The target is a DUF306 domain-containing protein from Sphingobacteriaceae.

Target sequence, numbered from 1 along the chain: MKAFRIIILSLLFFSGCRAFNESADQPELADVQWQLLAMNQKPADLGNKAFIRFNDKDRKIAGKAACNSIFADYELTGNKLSFADIGSTKMYCEGLMDQENQIITNLEKTRRFEIKYGLLYLYGSDDLLLTFKKVNTDK

Starting nanobody, numbered the same way and the first parent: QVQLQESGGGLVQAGGSLRLSCKASGISLSKYPVTWYRQAPGKERELVALIFPNGEAYTVDSVKGRFTISRDNVQNTVYLEMNNLKPEDTAVYYCNALDIGTGDDYWGQGTQVTVSS

A model of the two together, with the target as the first chain:
Amino acid sequence: MKAFRIIILSLLFFSGCRAFNESADQPELADVQWQLLAMNQKPADLGNKAFIRFNDKDRKIAGKAACNSIFADYELTGNKLSFADIGSTKMYCEGLMDQENQIITNLEKTRRFEIKYGLLYLYGSDDLLLTFKKVNTDK
Amino acid sequence: QVQLQESGGGLVQAGGSLRLSCKASGISLSKYPVTWYRQAPGKERELVALIFPNGEAYTVDSVKGRFTISRDNVQNTVYLEMNNLKPEDTAVYYCNALDIGTGDDYWGQGTQVTVSS
């Protein structure tokens, strides 16, 4: 007679079997300050004068585009990303307005993004438009 | 088939120098942004340096002035010249090439750098 052994898998994968929301564990886009490194694959050298932050609660960005503060709505599906209703304050900063216009134009053209270990790449249809680095802004 | 191969790692004393190489086959590195990352045990992988197709380069502040990224298009190789090495530079170093058309990227297997005091 064959002995039937029921192996009770006591590995309930207890707390470890919880469905982790891996997207929540990757809120890499939102709640991070992204400092501009490059426009159209040329270093921008703007330091803290150019950055954006994504707010995933209201799907808006806020930041600075060389001279002015900027804000926009964004839509996000997978790696598709677009900005709408891009607005700014209306200061004039001699020597910065061309760079500001380039940042805003590249945001308008954005269609995709990728995040790679502290780098954010924004793409248009066939080109790399903006590259940002993650920065710590808590202090 | 695309392959990236890092080499040039090893054991070195603090203050020493190494040059890492990332040699590619199946793609031309001159067409891609190429990045060096590093990962110490128990830590997240972090950016070290980046070079764009036009030759413009960026290095993170923690290694600025000590590390230099460069490209040799004839050898299809990207380098990381590492000088004045410190124990905190100990990590596995990875190269990455990003296909900006598709968003796909390619990784090497990594090369170990160990800096002893």

Nothing here has been tested at the bench: the structures, and every statement about how well a design binds, are computer predictions.

## Round 1: T35Q/D105Y

Problem: Two swaps are made in the nanobody. In its first binding loop (CDR1), Thr35 becomes the longer, polar Gln. In its third (CDR3), the negatively charged Asp105 becomes Tyr, which is large, aromatic and uncharged. Does the pair help?

Solution: The modelled interaction gets weaker, so the parent stays as it is. In the parent, Asp105 forms a salt bridge with the target's Lys116, while Thr35 only grazes the target's Leu119 and Tyr121. The variant gives no reliable interface to compare. Tyr carries no charge to pair with Lys116, which probably contributes, but the share of each swap is unknown.

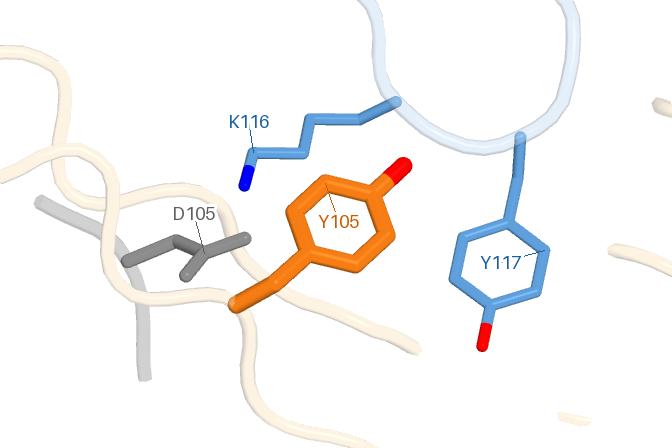
D105Y in close-up, with the old side chain in gray, the new one in orange, and the target's Lys116 and Tyr117 in blue. These views use one predicted model apiece and draw its polar contacts as dashes; only those that persist from model to model count as bonds in the text.

## Round 2: T35I/G103D

Problem: Thr35 in CDR1 is swapped again, this time for the greasy, branched Ile. In CDR3, Gly103, which has no side chain, becomes the negatively charged Asp. What happens to predicted binding?

Solution: The pair is predicted to be damaging, and neither swap is kept. Both parent residues have only slight contact with the target: Thr35 with Leu119 and Tyr121, Gly103 with Glu114 and Lys116. The model finds no dependable placement for the variant. Asp103 may be repelled by the target's Glu114, although Lys116 close by could offset that, so the cause stays open.

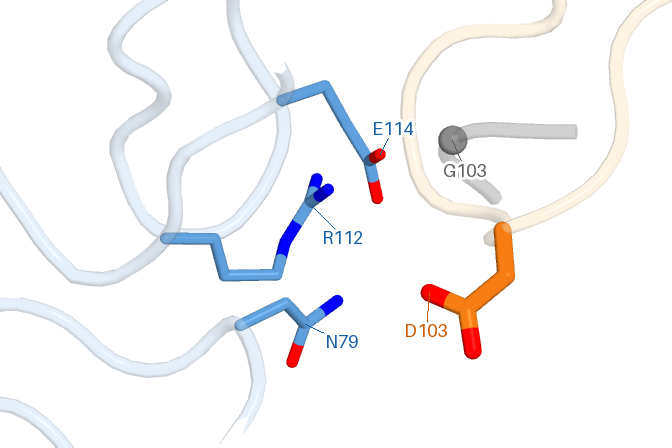
G103D laid onto the earlier design's pose, with the target's Asn79, Arg112 and Glu114.

## Round 3: I100R

Problem: Ile100 sits in CDR3 and is greasy and uncharged. A single swap makes it Arg, which is long and positively charged. Is that an improvement, a loss or neither?

Solution: Neither: the swap is predicted to be tolerated, with binding about the same, and the parent keeps Ile100. The backbone of residue 100 holds its hydrogen bond to the target's Arg112 in both versions. What goes is the packing of Ile100 on the target's Tyr123. Elsewhere, the binder's Phe52 gains packing on the target's Leu37 and Pro43, which may make up for the loss.

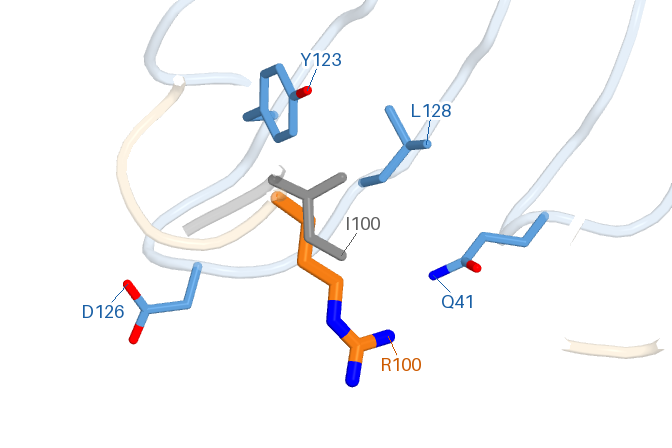
I100R in close-up, with the target's Gln41, Tyr123, Asp126 and Leu128.

## Round 4: Y58R

Problem: Tyr58 belongs to the second binding loop, CDR2. It offers an aromatic ring and a hydroxyl group. Arg would replace both with a long, positively charged chain. Does the interface accept it?

Solution: Binding is predicted to weaken, and Tyr58 stays. In the parent it does two jobs, packing on the target's Leu37 and hydrogen-bonding to the target's Lys133. No trustworthy pose emerges for Arg58. A likely reason is that Arg lacks the ring and also brings a positive charge towards Lys133, which is positive too.

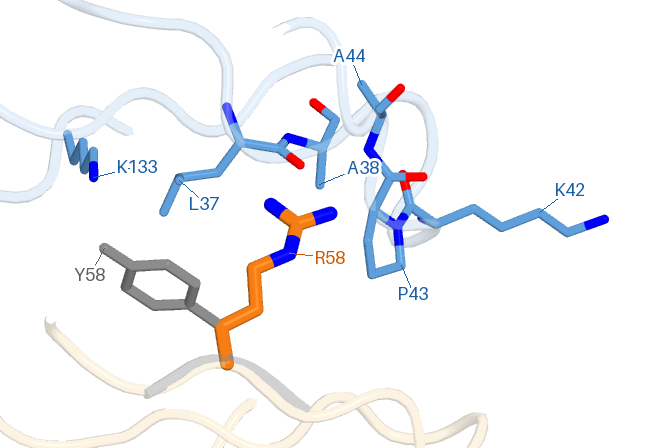
Y58R laid onto the earlier design's pose, with the target's Leu37, Ala38, Lys42, Pro43, Ala44 and Lys133.

## Round 5: D105E

Problem: Asp105 in CDR3 is swapped for Glu. The negative charge is kept and the side chain grows by one carbon. Is so mild a change harmless?

Solution: It is not; the predicted effect is negative, and Asp105 remains in the parent. Asp105 forms a salt bridge with the target's Lys116, and the model does not place Glu105 with enough confidence to show that the bridge survives. Since the charge is unchanged, the extra length is the probable culprit. Here, charge alone does not seem to be enough.

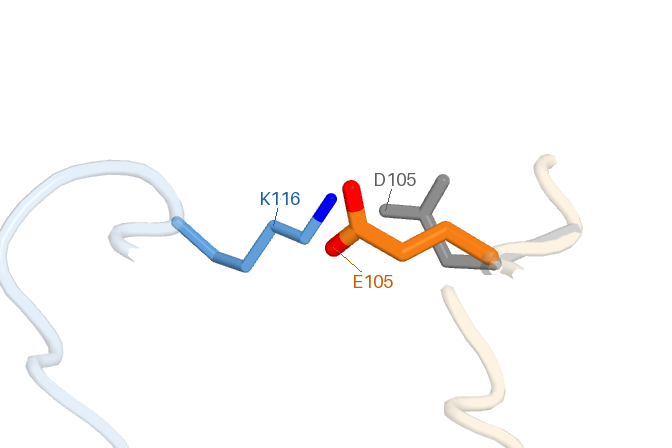
D105E laid onto the earlier design's pose, with the target's Lys116.

## Round 6: L50H/L98M

Problem: Two leucines are swapped together. Leu50 in CDR2 becomes His, which is polar and aromatic. Leu98 in CDR3 becomes Met, which is still greasy but unbranched and more flexible. How does the pair fare?

Solution: The modelled interaction gets weaker, and both leucines stay. Leu98 packs on the target's Tyr121, while Leu50 has only light contact with the target's Leu119, Tyr121 and Thr131. With the variant's interface unresolved, the two effects cannot be separated. A polar His beside mostly nonpolar neighbours is one plausible source of the loss.

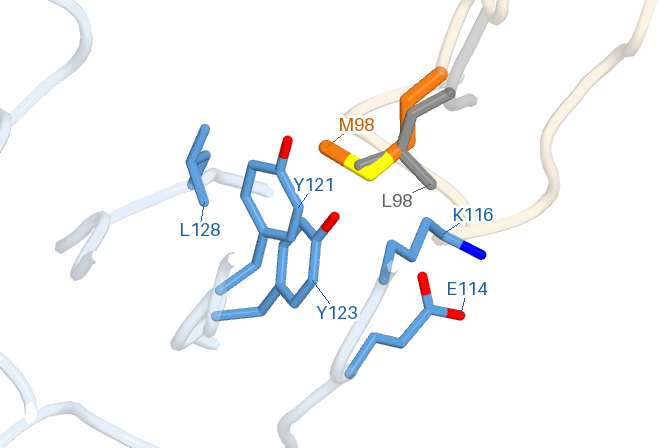
L98M in close-up, with the target's Glu114, Lys116, Tyr121, Tyr123 and Leu128.

## Round 7: F52T

Problem: Phe52 lies in CDR2 and has a large aromatic side chain. Thr is much smaller and partly polar. Can it do the same work?

Solution: Apparently not, as the swap is predicted to weaken binding, and the parent keeps Phe52. That one ring packs on four target residues: Ala38, Gln41, Leu128 and Thr131. Thr52 comes back without a dependable pose. It is probably too small to cover the same surface.

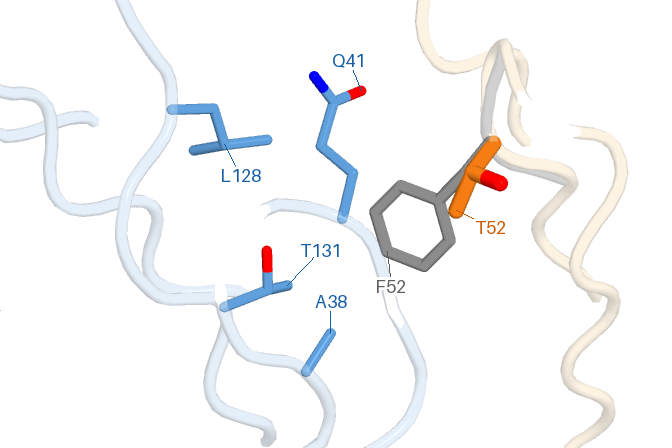
F52T laid onto the earlier design's pose, with the target's Ala38, Gln41, Leu128 and Thr131.

## Round 8: E56I/I100M

Problem: In CDR2, the charged Glu56 becomes the greasy Ile. In CDR3, Ile100 becomes Met, a similar-sized greasy residue with a more flexible chain. Does extra greasiness at position 56 pay off?

Solution: Not in this pairing, which is predicted to be damaging; the parent is unchanged. Glu56 packs on the target's Pro43. Ile100 packs on the target's Tyr123, and its backbone hydrogen-bonds to Arg112. None of this can be confirmed in the variant, and the contacts do not show which swap does the harm.

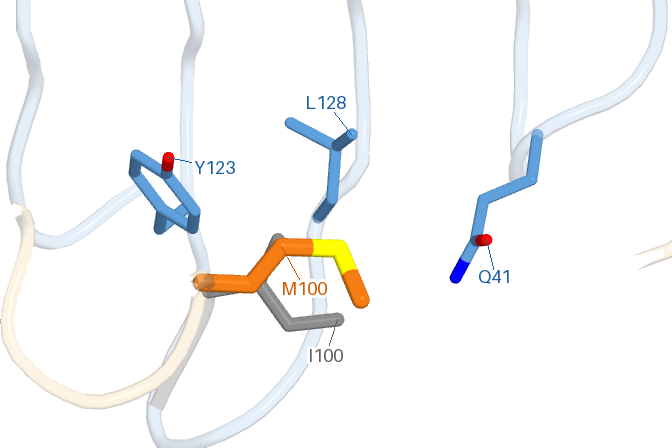
I100M in close-up, with the target's Gln41, Tyr123 and Leu128.

## Round 9: F52M/L98V

Problem: Both swaps keep a greasy side chain. Phe52 in CDR2 becomes Met, losing its ring, and Leu98 in CDR3 becomes the smaller Val. Is greasiness enough at these two places?

Solution: Binding is again predicted to weaken, and neither swap is carried forward. Phe52 covers the target's Ala38, Gln41, Leu128 and Thr131, and Leu98 packs on Tyr121. The variant has no well-defined interface. Losing the flat ring at 52 and bulk at 98 could each matter, but this round cannot apportion the blame.

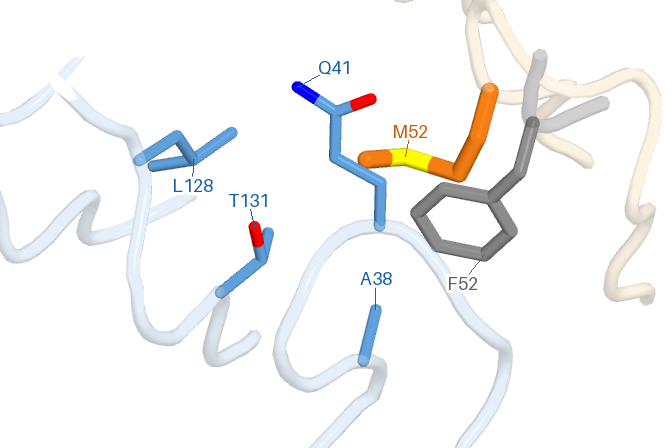
F52M in close-up, with the target's Ala38, Gln41, Leu128 and Thr131.

## Round 10: F52G

Problem: Phe52 in CDR2 is swapped for Gly, which removes the side chain altogether. How much does the nanobody depend on it?

Solution: Enough that the modelled interaction gets weaker, so Phe52 stays. Without a side chain, nothing at this position can replace the ring's packing on the target's Ala38, Gln41, Leu128 and Thr131. The model cannot place the variant securely, which fits the loss of a broad nonpolar contact.

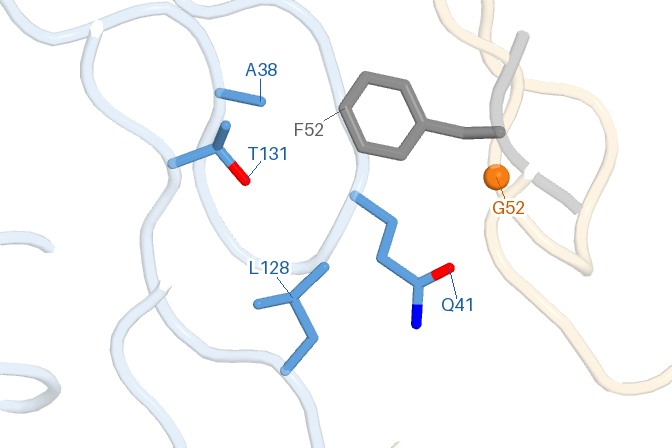
F52G in close-up, with the target's Ala38, Gln41, Leu128 and Thr131.

## Round 11: E56N/L98I/G101R

Problem: Three swaps arrive together. In CDR2, Glu56 becomes Asn, which is polar but uncharged. In CDR3, Leu98 becomes its isomer Ile, and Gly101 becomes the long, positively charged Arg. What is the net effect?

Solution: The trio is predicted to be advantageous, and all three swaps enter the parent. Asn56 still packs on the target's Pro43, and its side chain adds a hydrogen bond to the backbone of Gln41. Residue 98 moves its packing from Tyr121 to Glu114 and Lys116. Position 101 loses a backbone hydrogen bond to Arg112, and its new side chain only brushes Arg112 and Asp126. The bond from Asn56 is the clearest gain, but no round tests it alone.

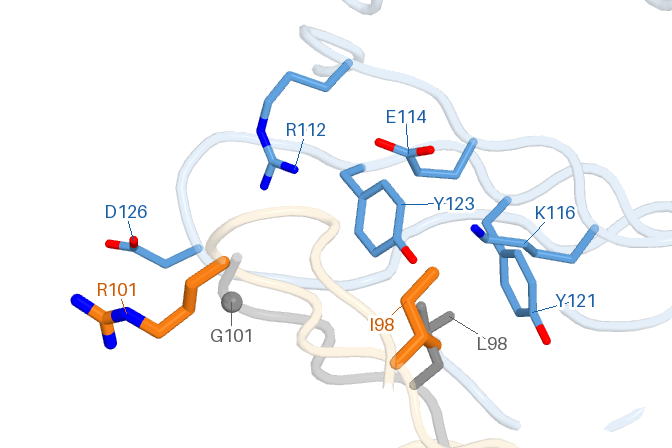
L98I/G101R in close-up, with the target's Arg112, Glu114, Lys116, Tyr121, Tyr123 and Asp126.

## Round 12: T35E/L50V

Problem: The parent now carries Asn56, Ile98 and Arg101. Thr35 in CDR1 becomes the negatively charged Glu, and Leu50 in CDR2 becomes the slightly smaller Val. Does the new parent accept them?

Solution: Binding is predicted to be much weaker, and both swaps are dropped. In this parent, Thr35 hydrogen-bonds to the target's Tyr121, and Leu50 lightly touches Leu119, Tyr121 and Thr131. The variant leaves no clear pose behind. A charge introduced among largely uncharged neighbours is a reasonable suspect, though Val50 may share the blame.

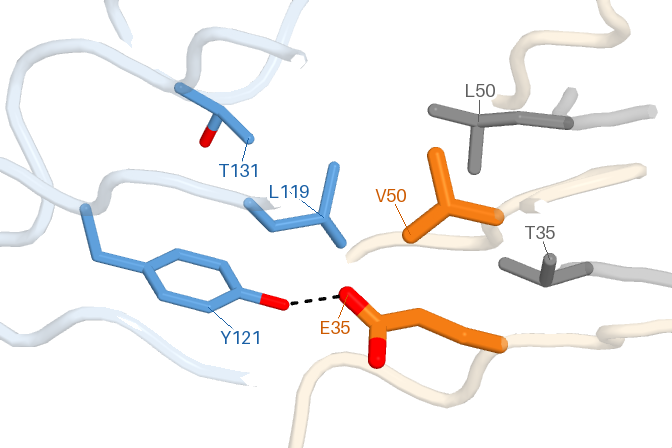
T35E/L50V in close-up, with the target's Leu119, Tyr121 and Thr131.

## Round 13: F52G/D105T

Problem: Phe52 in CDR2 again becomes Gly, now in the newer parent. At the same time, Asp105 in CDR3 becomes Thr, which is small, polar and uncharged. What does the combination do?

Solution: The predicted effect is strongly negative, and the parent keeps both residues. Phe52 packs on the target's Ala38, Gln41, Leu128 and Thr131, while Asp105 both packs on Lys116 and forms a salt bridge with it. Gly has no side chain and Thr has no charge, so both sets of contacts are probably undermined. The predicted interface is too uncertain to show this directly.

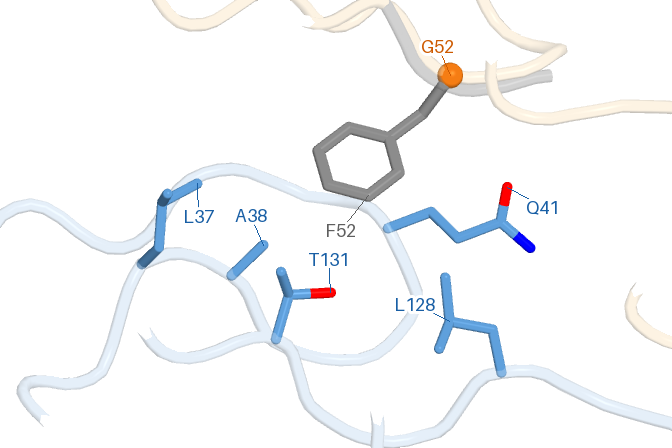
F52G laid onto the earlier design's pose, with the target's Leu37, Ala38, Gln41, Leu128 and Thr131.

## Round 14: F52E/N56S

Problem: Both swaps fall in CDR2. Phe52 becomes the negatively charged Glu, and Asn56 becomes Ser, which is shorter but still polar. Can the loop absorb them?

Solution: The modelled interaction gets much weaker, so neither swap survives. Phe52 packs on the target's Ala38, Gln41, Leu128 and Thr131. Asn56 packs on Pro43 and hydrogen-bonds to the backbone of Gln41. No credible arrangement replaces these contacts. A charged side chain is a poor stand-in for an aromatic ring on this patch, but the effect of Ser56 is not isolated.

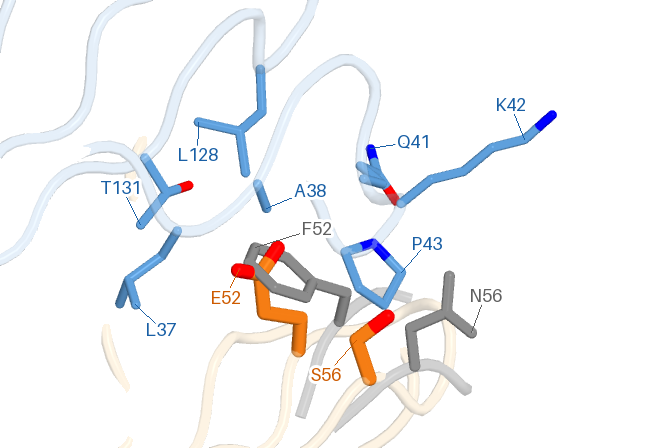
F52E/N56S in close-up, with the target's Leu37, Ala38, Gln41, Lys42, Pro43, Leu128 and Thr131.

## Round 15: T35L/L50N/Y58E

Problem: Polar and greasy trade places here. Thr35 in CDR1 becomes Leu, while in CDR2 Leu50 becomes Asn and Tyr58 becomes the negatively charged Glu. Might Glu58 find a partner in the target's positively charged Lys133?

Solution: No such partnership can be relied on, and the trio is predicted to weaken binding; the parent is retained. Thr35 hydrogen-bonds to the target's Tyr121, a bond the side chain of Leu cannot make. Leu50 touches the target only lightly. Tyr58 packs on Leu37 and hydrogen-bonds to Lys133. The variant's pose is unclear, and the three effects cannot be told apart.

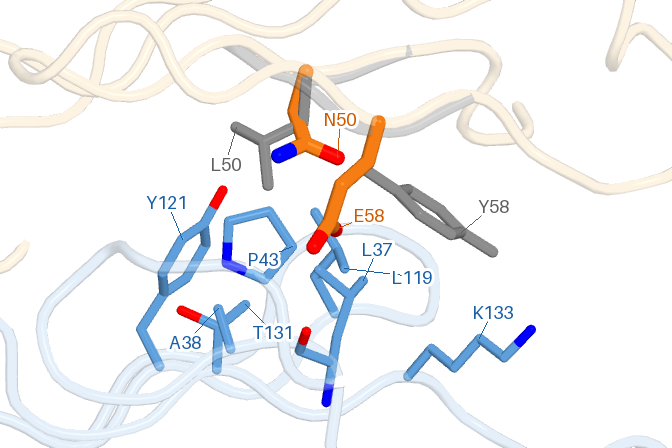
L50N/Y58E laid onto the earlier design's pose, with the target's Leu37, Ala38, Pro43, Leu119, Tyr121, Thr131 and Lys133.

## Round 16: A57T/D104L

Problem: Ala57 in CDR2 becomes Thr, which is a little larger and polar. Asp104 in CDR3 changes from negatively charged to greasy as Leu. Do swaps at these two places matter?

Solution: They are predicted to strengthen binding by a large margin, and both join the parent. The contacts do not explain why. Residue 57 only skims the target's Pro43 before and after, and residue 104 has no lasting contact with the target in either version. The benefit may be indirect, and it cannot be assigned to one swap.

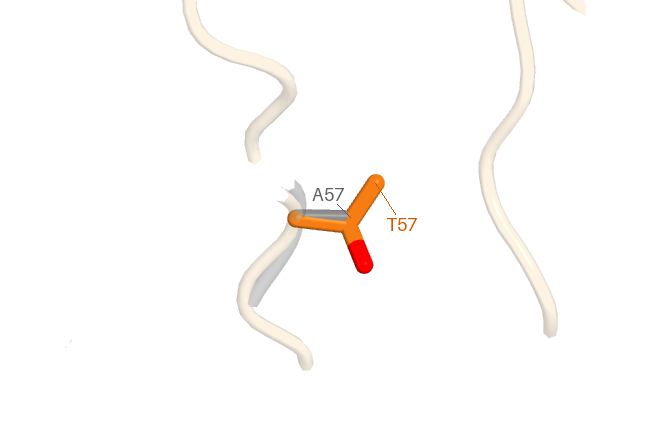
A57T, with the old binder laid onto the new pose; no target residue is close enough to be drawn.

## Round 17: P33L

Problem: The parent now also carries Thr57 and Leu104. Pro33 in CDR1 is rigid and compact. Leu is also greasy, but longer and more flexible. Does this single swap change much?

Solution: It does: the predicted effect is strongly positive, and Leu33 enters the parent. Residue 33 packs on the target's Tyr121 both before and after, so the difference shows up elsewhere. The binder's Tyr37 gains packing on Leu119, Leu50 on Leu37, and Ile100 on Gln41. In exchange, Phe52 gives up Leu37, Leu128 and Thr131. The more flexible Leu may let the neighbouring residues settle better, though that is only an inference.

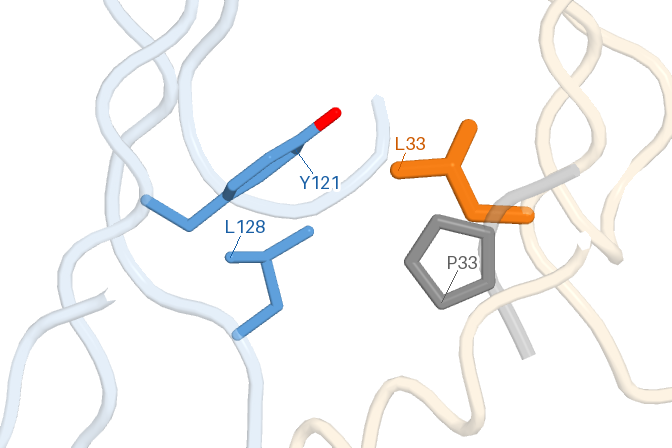
P33L in close-up, with the target's Tyr121 and Leu128.

## What this target wants from a binder

The parent after round 17 is the best design overall, with predicted binding far stronger than at the start. It carries P33L/E56N/A57T/L98I/G101R/D104L.

Final nanobody: QVQLQESGGGLVQAGGSLRLSCKASGISLSKYLVTWYRQAPGKERELVALIFPNGNTYTVDSVKGRFTISRDNVQNTVYLEMNNLKPEDTAVYYCNAIDIRTGLDYWGQGTQVTVSS

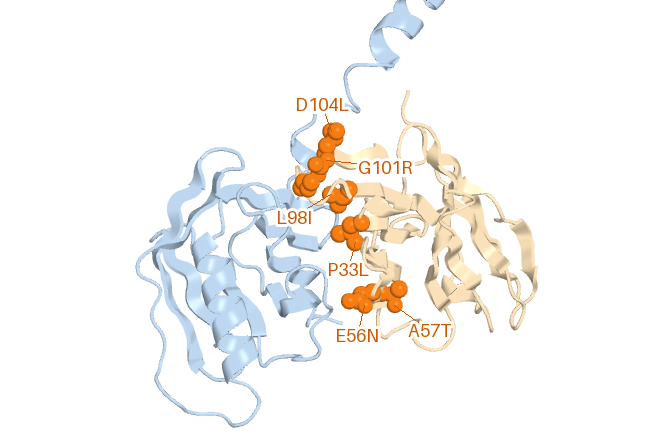
The whole final complex, with the target in pale blue, the binder in pale orange, and the side chains that differ from the start as orange spheres.

The predictions favor a large aromatic side chain at position 52. Phe52 still packs on the target's Ala38, Gln41 and Pro43 in the final design. Thr and Gly each weaken the prediction on their own, and Met and Glu do no better in combinations. Position 105 favors Asp, which pairs with the target's Lys116: even Glu is worse, and Tyr and Thr fail alongside other swaps. At position 58, Tyr serves both Leu37 and Lys133. Arg is worse alone, and so is Glu in a group.

Other lessons are less certain. Asn suits position 56, where it reaches the backbone of Gln41 and packs on Pro43, but it was tested only with other swaps. Position 98 wants a greasy side chain, and Ile appears in the successful trio, while Met and Val appear in weaker pairs. Position 100 tolerates Arg. Leu is clearly favored over Pro at 33. Every swap tried at 35 and 50 belongs to a losing combination, so keeping Thr and Leu there is the cautious choice. The gain from Thr57 and Leu104 is large but unexplained.

The framework also contributes. Tyr37, Arg45 and Trp107 pack on the target's Tyr117, and Leu47 packs on Leu119. No round changes them, so their importance is inferred from contacts alone. Overall, the predictions favor keeping the aromatic and greasy contacts and the charge pair with Lys116, and avoiding small or charged replacements at position 52.